Mutating a minibinder against ribosomal protein bS6

The surface covered by the binder lay across the target's β-sheet, running from an edge strand over a largely hydrophobic face to the neighbouring loops and helices. The target was small ribosomal subunit protein bS6 from Alphaproteobacteria.

Target sequence: MPNYEHVFICRQDLTSAQAETIAEEFKGTLIDNGGKVFGTEYWGLRSIAYRMNKNRKGHYFMFKSESNSKAVAEMERLMNIHEDIMRFLTIKVKEHADGDSIMMNNKSKDDEERV

Starting binder, 64 residues: QKLLRFLLILPDGKIYIINYEEVEEIISEFMGGFPFPNLPKEPEEVRLNDKKGLSSRIIFKKEQ

Co-folded model of the target and the binder:
Amino acid sequence: MPNYEHVFICRQDLTSAQAETIAEEFKGTLIDNGGKVFGTEYWGLRSIAYRMNKNRKGHYFMFKSESNSKAVAEMERLMNIHEDIMRFLTIKVKEHADGDSIMMNNKSKDDEERV
Amino acid sequence: QKLLRFLLILPDGKIYIINYEEVEEIISEFMGGFPFPNLPKEPEEVRLNDKKGLSSRIIFKKEQ
């Protein structure tokens, strides 16, 4: 099956626990449609360089999958209608990178305050 | 140096040829200003969905 990496951004008003519940729902959708999920990264509630749907922060999740295009399309369809998802992207790759992304080094930290 | 080429396909169907640096900039801007760590040098496809019912695609263009 093809390899994908998925990122989605939730609105700032959620708790991290609520955002994790949403991530579990989408991973479940991939699995229910025949996909496999390898890892999940929560990048924290991060400051956004510009307003995104009136938000100045967002919860960032990334997960890696081995899935067919139909399962990915179904998950993307559900993300598109989910009120707490601001944006999402999907990257089709030949192979997954080893280890955690650099974003995990700064997990859950706010950007510095303006000085 | 190799020049990687990609097709950017906009929701209205317009198509542009872009390089890898432009791919990085588009993804970073889409994600709210974050550089995407570990972005593969030759991703097969990138789909960008801003939830307005439209999506952009970036497709790696191979040499003939």
């Amino acid at each position: 099956m093809p390899n994908y990496e998925h990122v989605f951004i939730c609105r700032q008003d959620l708790t991290s626990a609520q955002a994790e519940t949403i991530a579990e729902e989408f991973k479940g959708t991939l699995i229910d449609n025949g996909g496999k999920v390898f890892g999940t990264e929560y990048w924290g509630l991060r400051s956004i360089a510009y307003r995104m749907n009136k938000n100045r922060k967002g919860h960032y999740f990334m997960f890696k999958s081995e899935s067919n295009s139909k399962a990915v399309a179904e998950m993307e369809r559900l993300m598109n209608i989910h009120e707490d998802i601001m944006r999402f992207l999907t990257i089709k790759v030949k192979e997954h990178a080893d280890g955690d992304s650099i974003m995990m080094n700064n997990k859950s930290k706010d950007d510095e305050e303006r000085v | 140096q190799k020049l990687l080429r990609f097709l950017l396909i906009l929701p209205d169907g317009k198509i542009y040829i872009i390089n890898y640096e432009e791919v990085e900039e588009i993804i970073s801007e889409f994600m709210g200003g974050f550089p995407f760590p570990n972005l593969p040098k030759e991703p097969e496809e990138v789909r960008l969905n801003d939830k307005k019912g439209l999506s952009s695609r970036i497709i790696f263009k191979k040499e003939q």

The binder's third strand paired with target F88, T90 and K92, while the end of its helix and the following loop lay over the sheet. All structures and binding effects were computed and judged by a model's score, and none was measured.

The first mutant, E44→G, D50→H and K51→I, was predicted to bind worse than the starting design. Binder K51 had hydrogen-bonded to the backbone of target M79, N80, H82 and I85 near a helix end, which isoleucine's side chain could not do. Glycine gave up strand pairing and a salt bridge with target K92, while position 50 remained peripheral.

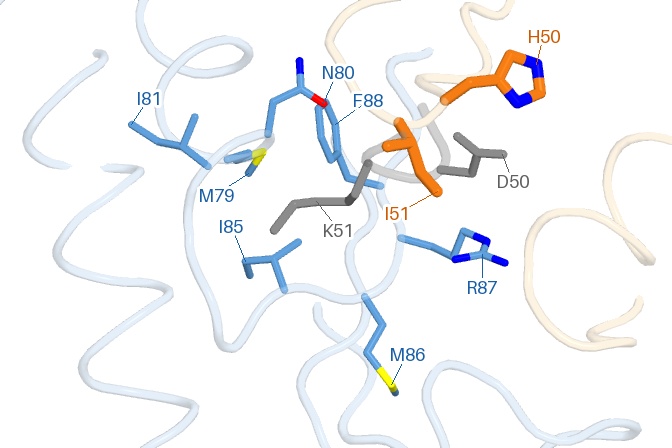
K51→I and D50→H near target N80, I85 and R87, with old side chains gray, new ones orange and target residues blue. In every panel, a dashed line is a polar contact in that particular model; the text follows the consensus of the predictions, so the two can differ.

I27→Y, F36→M and E44→R were expected to reduce affinity sharply, and no reliable pose emerged. Binder F36 had rested on target V7 and I91, whereas I27 had only grazed L89. Arginine at 44 would have brought positive charge toward target K92 and K94, though that explanation remained a guess.

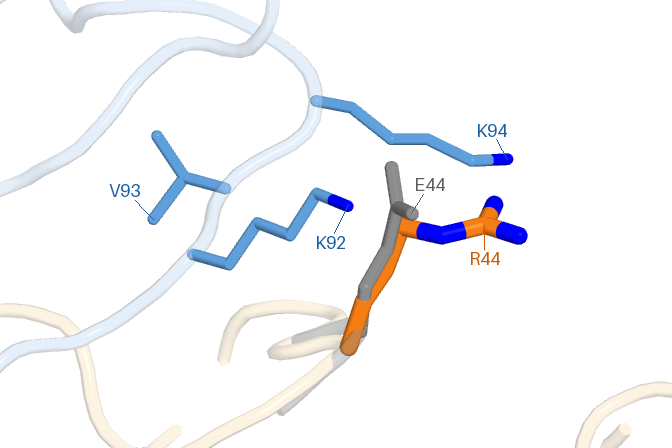
E44→R beside target K92, V93 and K94.

With F30→R, F36→Y and P37→V, the binder was inferior by the score. Arginine lost the helix residue's packing on target F88 and L89 and sat near the like charge of R87. In the loop, tyrosine left V7 and I91, and valine lost proline's contacts with S101 and M103.

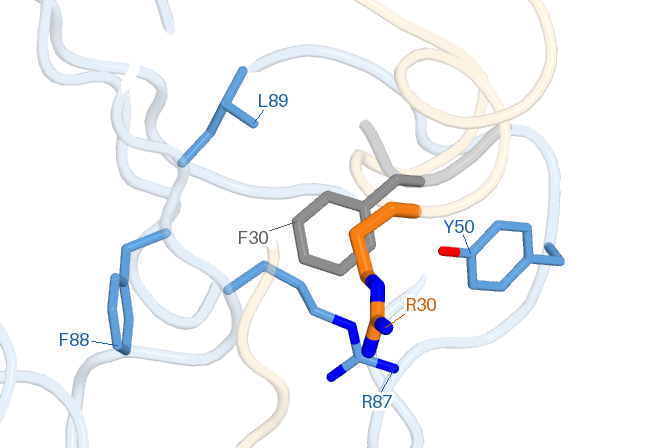
F30→R among target Y50, R87, F88 and L89.

The mutant carrying E29→R, M31→F and F34→N was predicted to bind much worse. Binder F31 still lay against the target's hydrophobic sheet, but the small, polar N34 abandoned R46, Y60 and M103. Backbone hydrogen bonds from positions 29 and 30 to target Y50 also disappeared, suggesting a less well seated helix end.

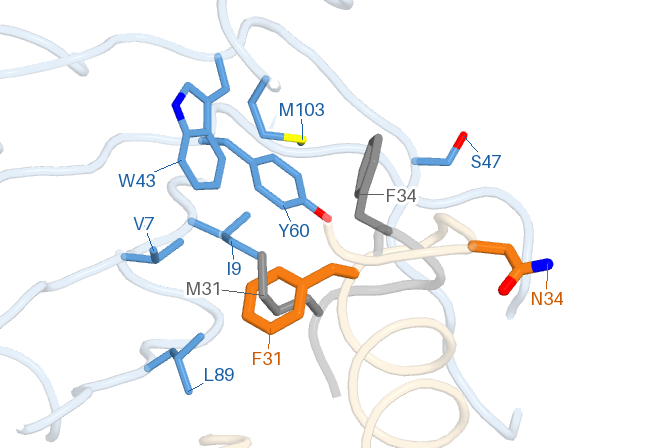
M31→F and F34→N near target V7, I9, Y60 and M103.

F30→W, L39→Y and N49→T left predicted affinity about unchanged. Tryptophan kept an aromatic ring against target R87 and hydrogen-bonded to the F88 backbone, while tyrosine reached E5 and I91. Threonine still leaned on F88 but lost the strand pairing there. Gains and losses may have cancelled, and the mutations were not kept.

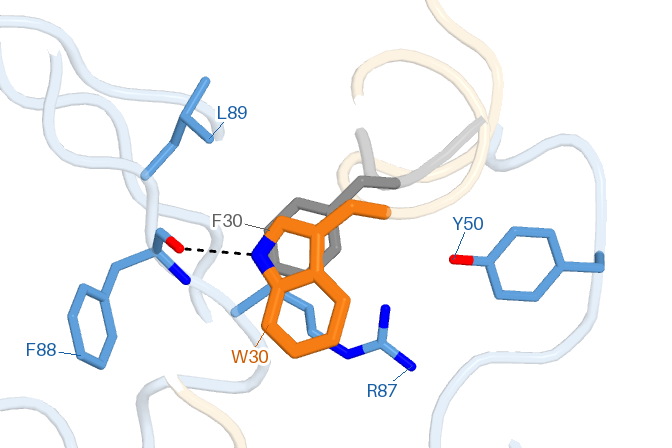
F30→W beside target Y50, R87, F88 and L89.

For E45→N with L48→E, the score was far inferior and the model could not place the binder with confidence. Both lay in the pairing strand, where E45 had bonded to target K92 through its backbone and L48 had covered L89. A carboxylate against that leucine was the likelier problem, since burying a charge is costly.

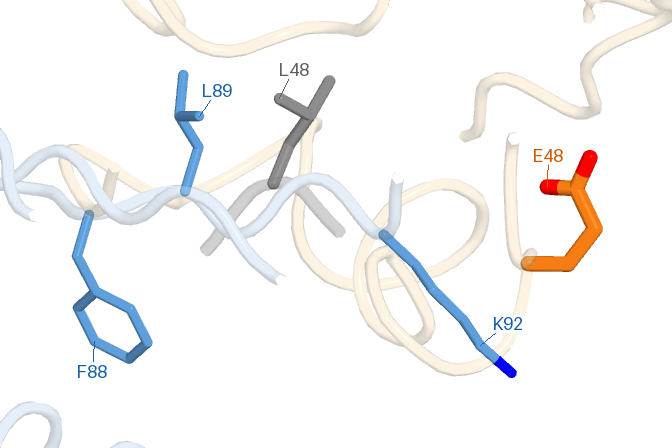
L48→E near target F88, L89 and K92, with the mutant laid onto the earlier design's pose.

P37→L and L39→Y were expected to reduce affinity. Leucine touched target I91 in place of S101 and M103, and tyrosine, which had found partners in an earlier mutant, made no lasting contact. Proline's rigid ring may have helped shape this binder loop.

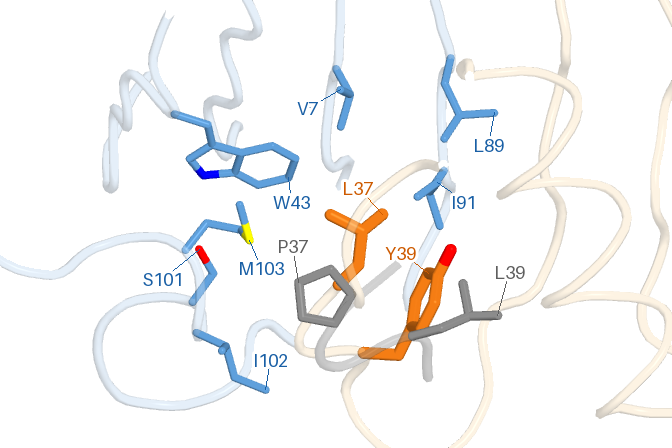
P37→L and L39→Y near target I91, S101 and M103.

Next came F30→I with E44→Q, a pair predicted to bind worse. Isoleucine preserved the backbone hydrogen bonds to target Y50 and R87 but none of the ring's packing. Glutamine stayed paired with K92 without the salt bridge. Retaining the backbone bonds at both positions was apparently not enough.

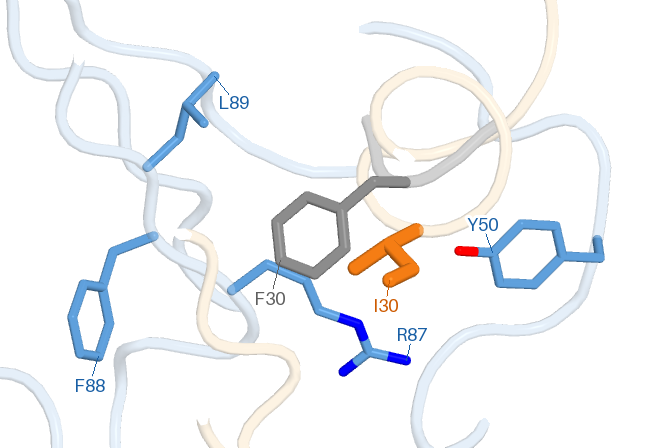
F30→I near target Y50, R87, F88 and L89.

R5→L, E29→M and P43→D were together expected to enhance affinity. Methionine kept the backbone hydrogen bond to target Y50 and added packing against it, a natural fit of a flexible nonpolar chain to an aromatic ring. Binder position 5 stayed off the interface, and D43 only brushed K94. Elsewhere, binder F36 gained target W43 and N38 bonded to E5, while F30 let go of F88 and L89. No mutation could be credited alone, and all three were carried forward in the current lead.

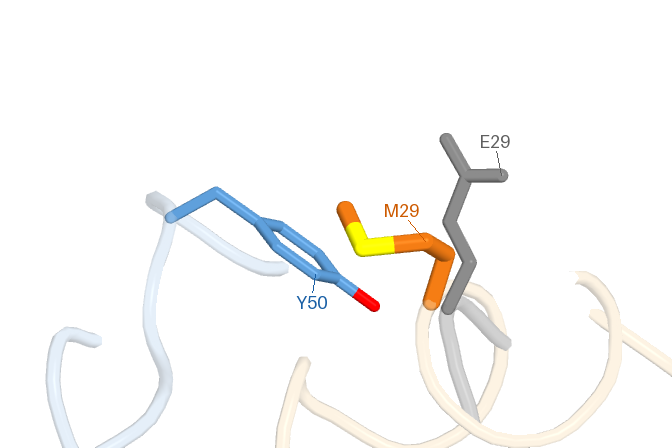
E29→M beside target Y50.

Against this lead, L7→R, P35→A and N49→G were far inferior by the score. Glycine still paired with target F88 but had no side chain to lay on it, and binder P37 slipped off W43 and M103. Positions 7 and 35 made no steady target contact before or after, so any effect from them may have come through the binder's fold.

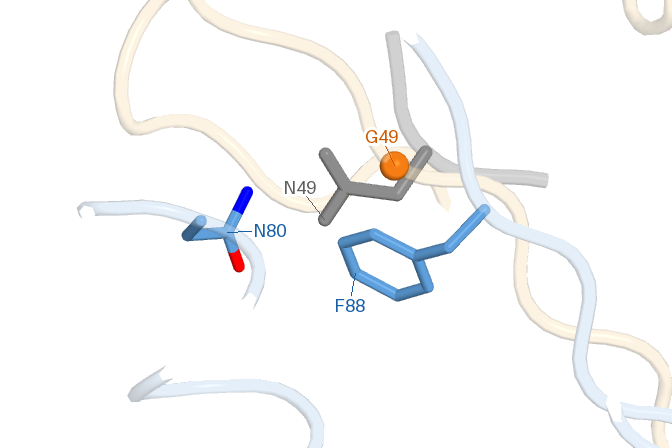
N49→G near target N80 and F88.

A mutant combining F30→H, M31→E and F34→Y was predicted to bind far worse, with no trustworthy pose. In the current lead, M31 sat on target V7, I9 and L89, a poor place for glutamate's charge. The rings that had covered R87, Y60 and M103 also became more polar, so the cause stayed uncertain.

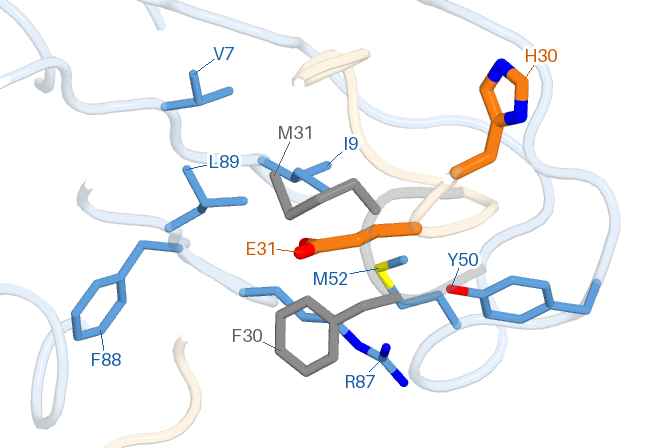
M31→E and F30→H near target V7, I9, R87 and L89, with the mutant laid onto the earlier design's pose.

F34→I, D43→E and R47→Q brought a large expected reduction in affinity. Isoleucine still covered target Y60 and M103 and added W43, while position 43 remained marginal. The clearest loss was at binder R47, whose salt bridge to E76 on the target helix became a neutral hydrogen bond, although pairing with T90 survived.

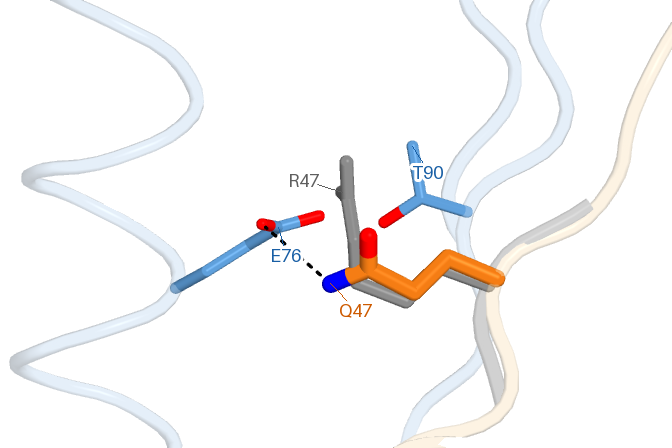
R47→Q beside target E76 and T90.

F34→E with N49→G was predicted to bind worse than the current lead. Glutamate left target Y60 and M103 and merely grazed A49, as might be expected of a charge replacing a hydrophobic ring. Glycine again kept the backbone pairing with F88 and lost the packing.

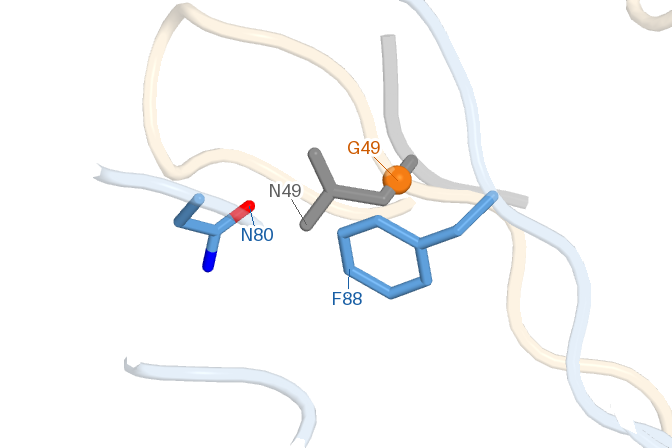
N49→G beside target F88 and N80.

The score for E44→M, R47→N and K51→Q was markedly inferior. Methionine lost the hydrogen bond to the target K94 backbone, and asparagine reached E76 without forming a salt bridge. Glutamine, though polar, reproduced none of lysine's backbone hydrogen bonds around target M79 to I85, suggesting that lysine's reach and charge mattered.

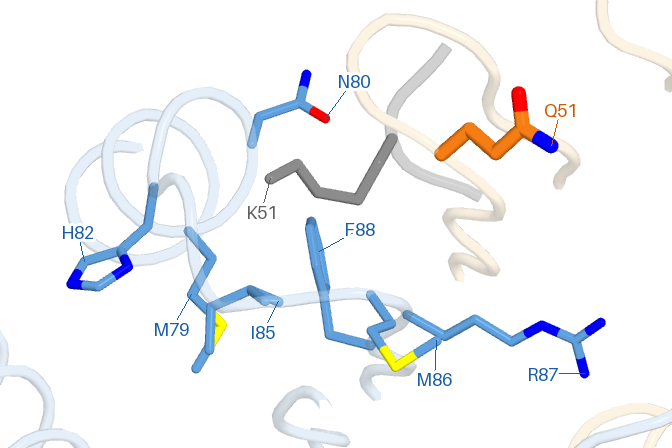
K51→Q near target M79, N80, H82 and I85.

The mutant with L3→D and N38→L was predicted to bind better. Binder position 38 exchanged a hydrogen bond to target E5 for packing on W43, joining F36 and P37 around that tryptophan. Position 3 stayed clear of the target, so the leucine was the more plausible contributor, though it was never tested alone. Both mutations were kept in the current lead.

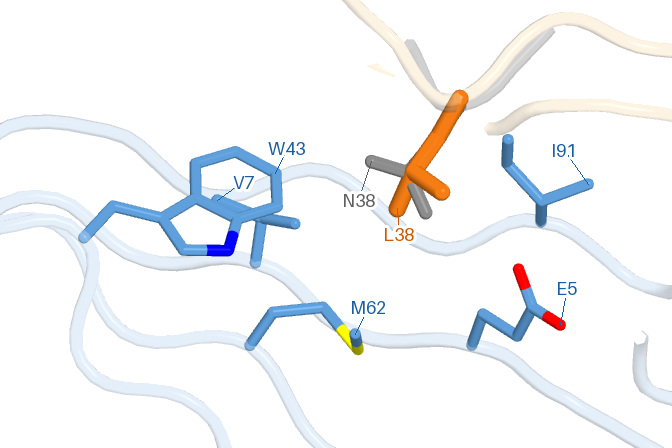
N38→L near target E5, V7 and W43.

M29→R, P37→E and D43→P were expected to reduce affinity greatly. Arginine kept its backbone bond to target Y50 but did not pack on the ring, and binder F30 and G32 lost their bonds to Y50. Glutamate withdrew from W43 and M103, a patch presumably ill suited to charge. The restored proline at 43 touched the target only lightly.

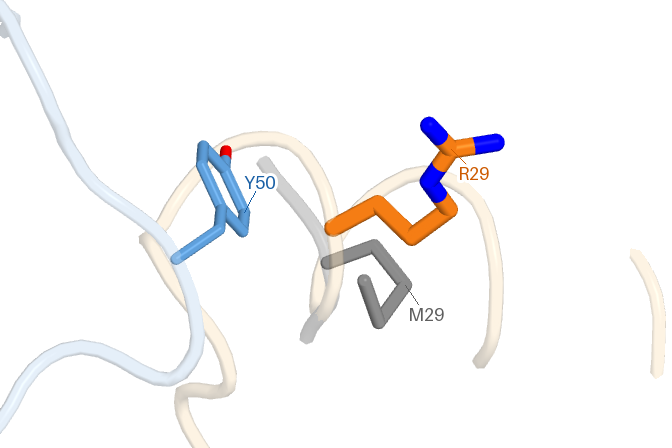
M29→R beside target Y50.

Y16→F, F34→E and P35→A proved far inferior by the score. Glutamate again gave up target Y60 and M103, this time with no stable contact in return. Binder positions 16 and 35 remained outside the interface, so contacts did not explain why the drop exceeded that of the earlier F34→E mutant.

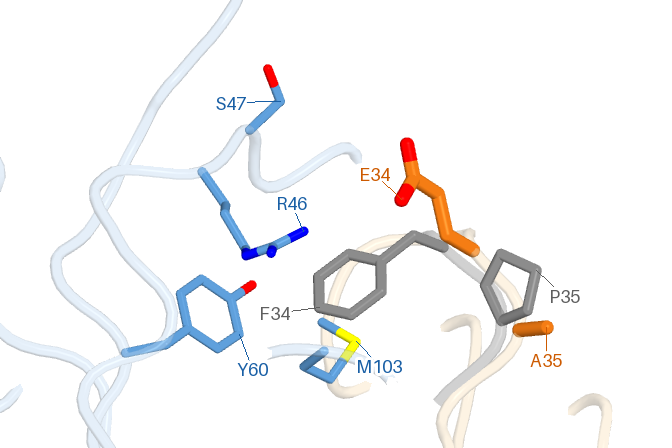
F34→E and P35→A near target R46, Y60 and M103.

The best design carried L3→D, R5→L, E29→M, N38→L and P43→D. It had a confidently modelled interface and was predicted to bind far better than the start.

Final binder: QKDLLFLLILPDGKIYIINYEEVEEIISMFMGGFPFPLLPKEDEEVRLNDKKGLSSRIIFKKEQ

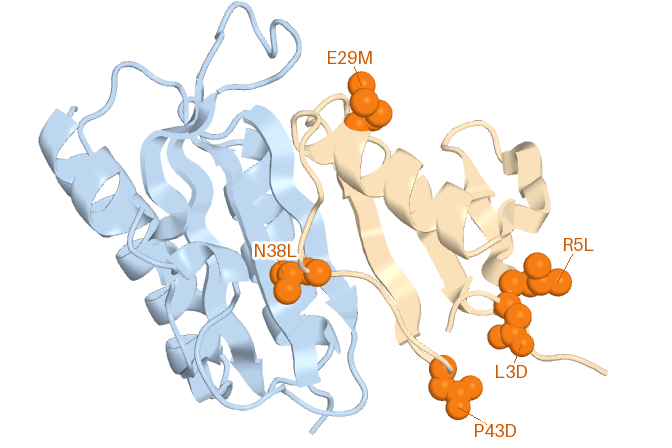
The whole final complex, with the target pale blue, the binder pale orange and side chains that differ from the start as orange spheres.

Overall, the predictions favored a binder with a strand paired to target F88, T90 and K92 and a nonpolar helix end and loop spread over the sheet. Because mutations came in groups, each preference was an inference. At the helix end, the favored residues were methionine at binder 29 against target Y50, a large aromatic at 30 against R87, and methionine at 31 on V7, I9 and L89. In the loop, they were F34 on Y60 and M103, with F36, P37 and L38 around W43.

Along the strand, the predictions favored binder V46 and L48 over target L89, a side chain at 49 to cover F88, and well placed charges: E44 near K92 and K94, R47 opposite E76, and K51 against the backbone at the target's helix end. They argued against neutralizing or reversing those charges, putting charge at binder 29, 30, 31, 34, 37 or 48, and replacing the loop prolines at 35 and 37.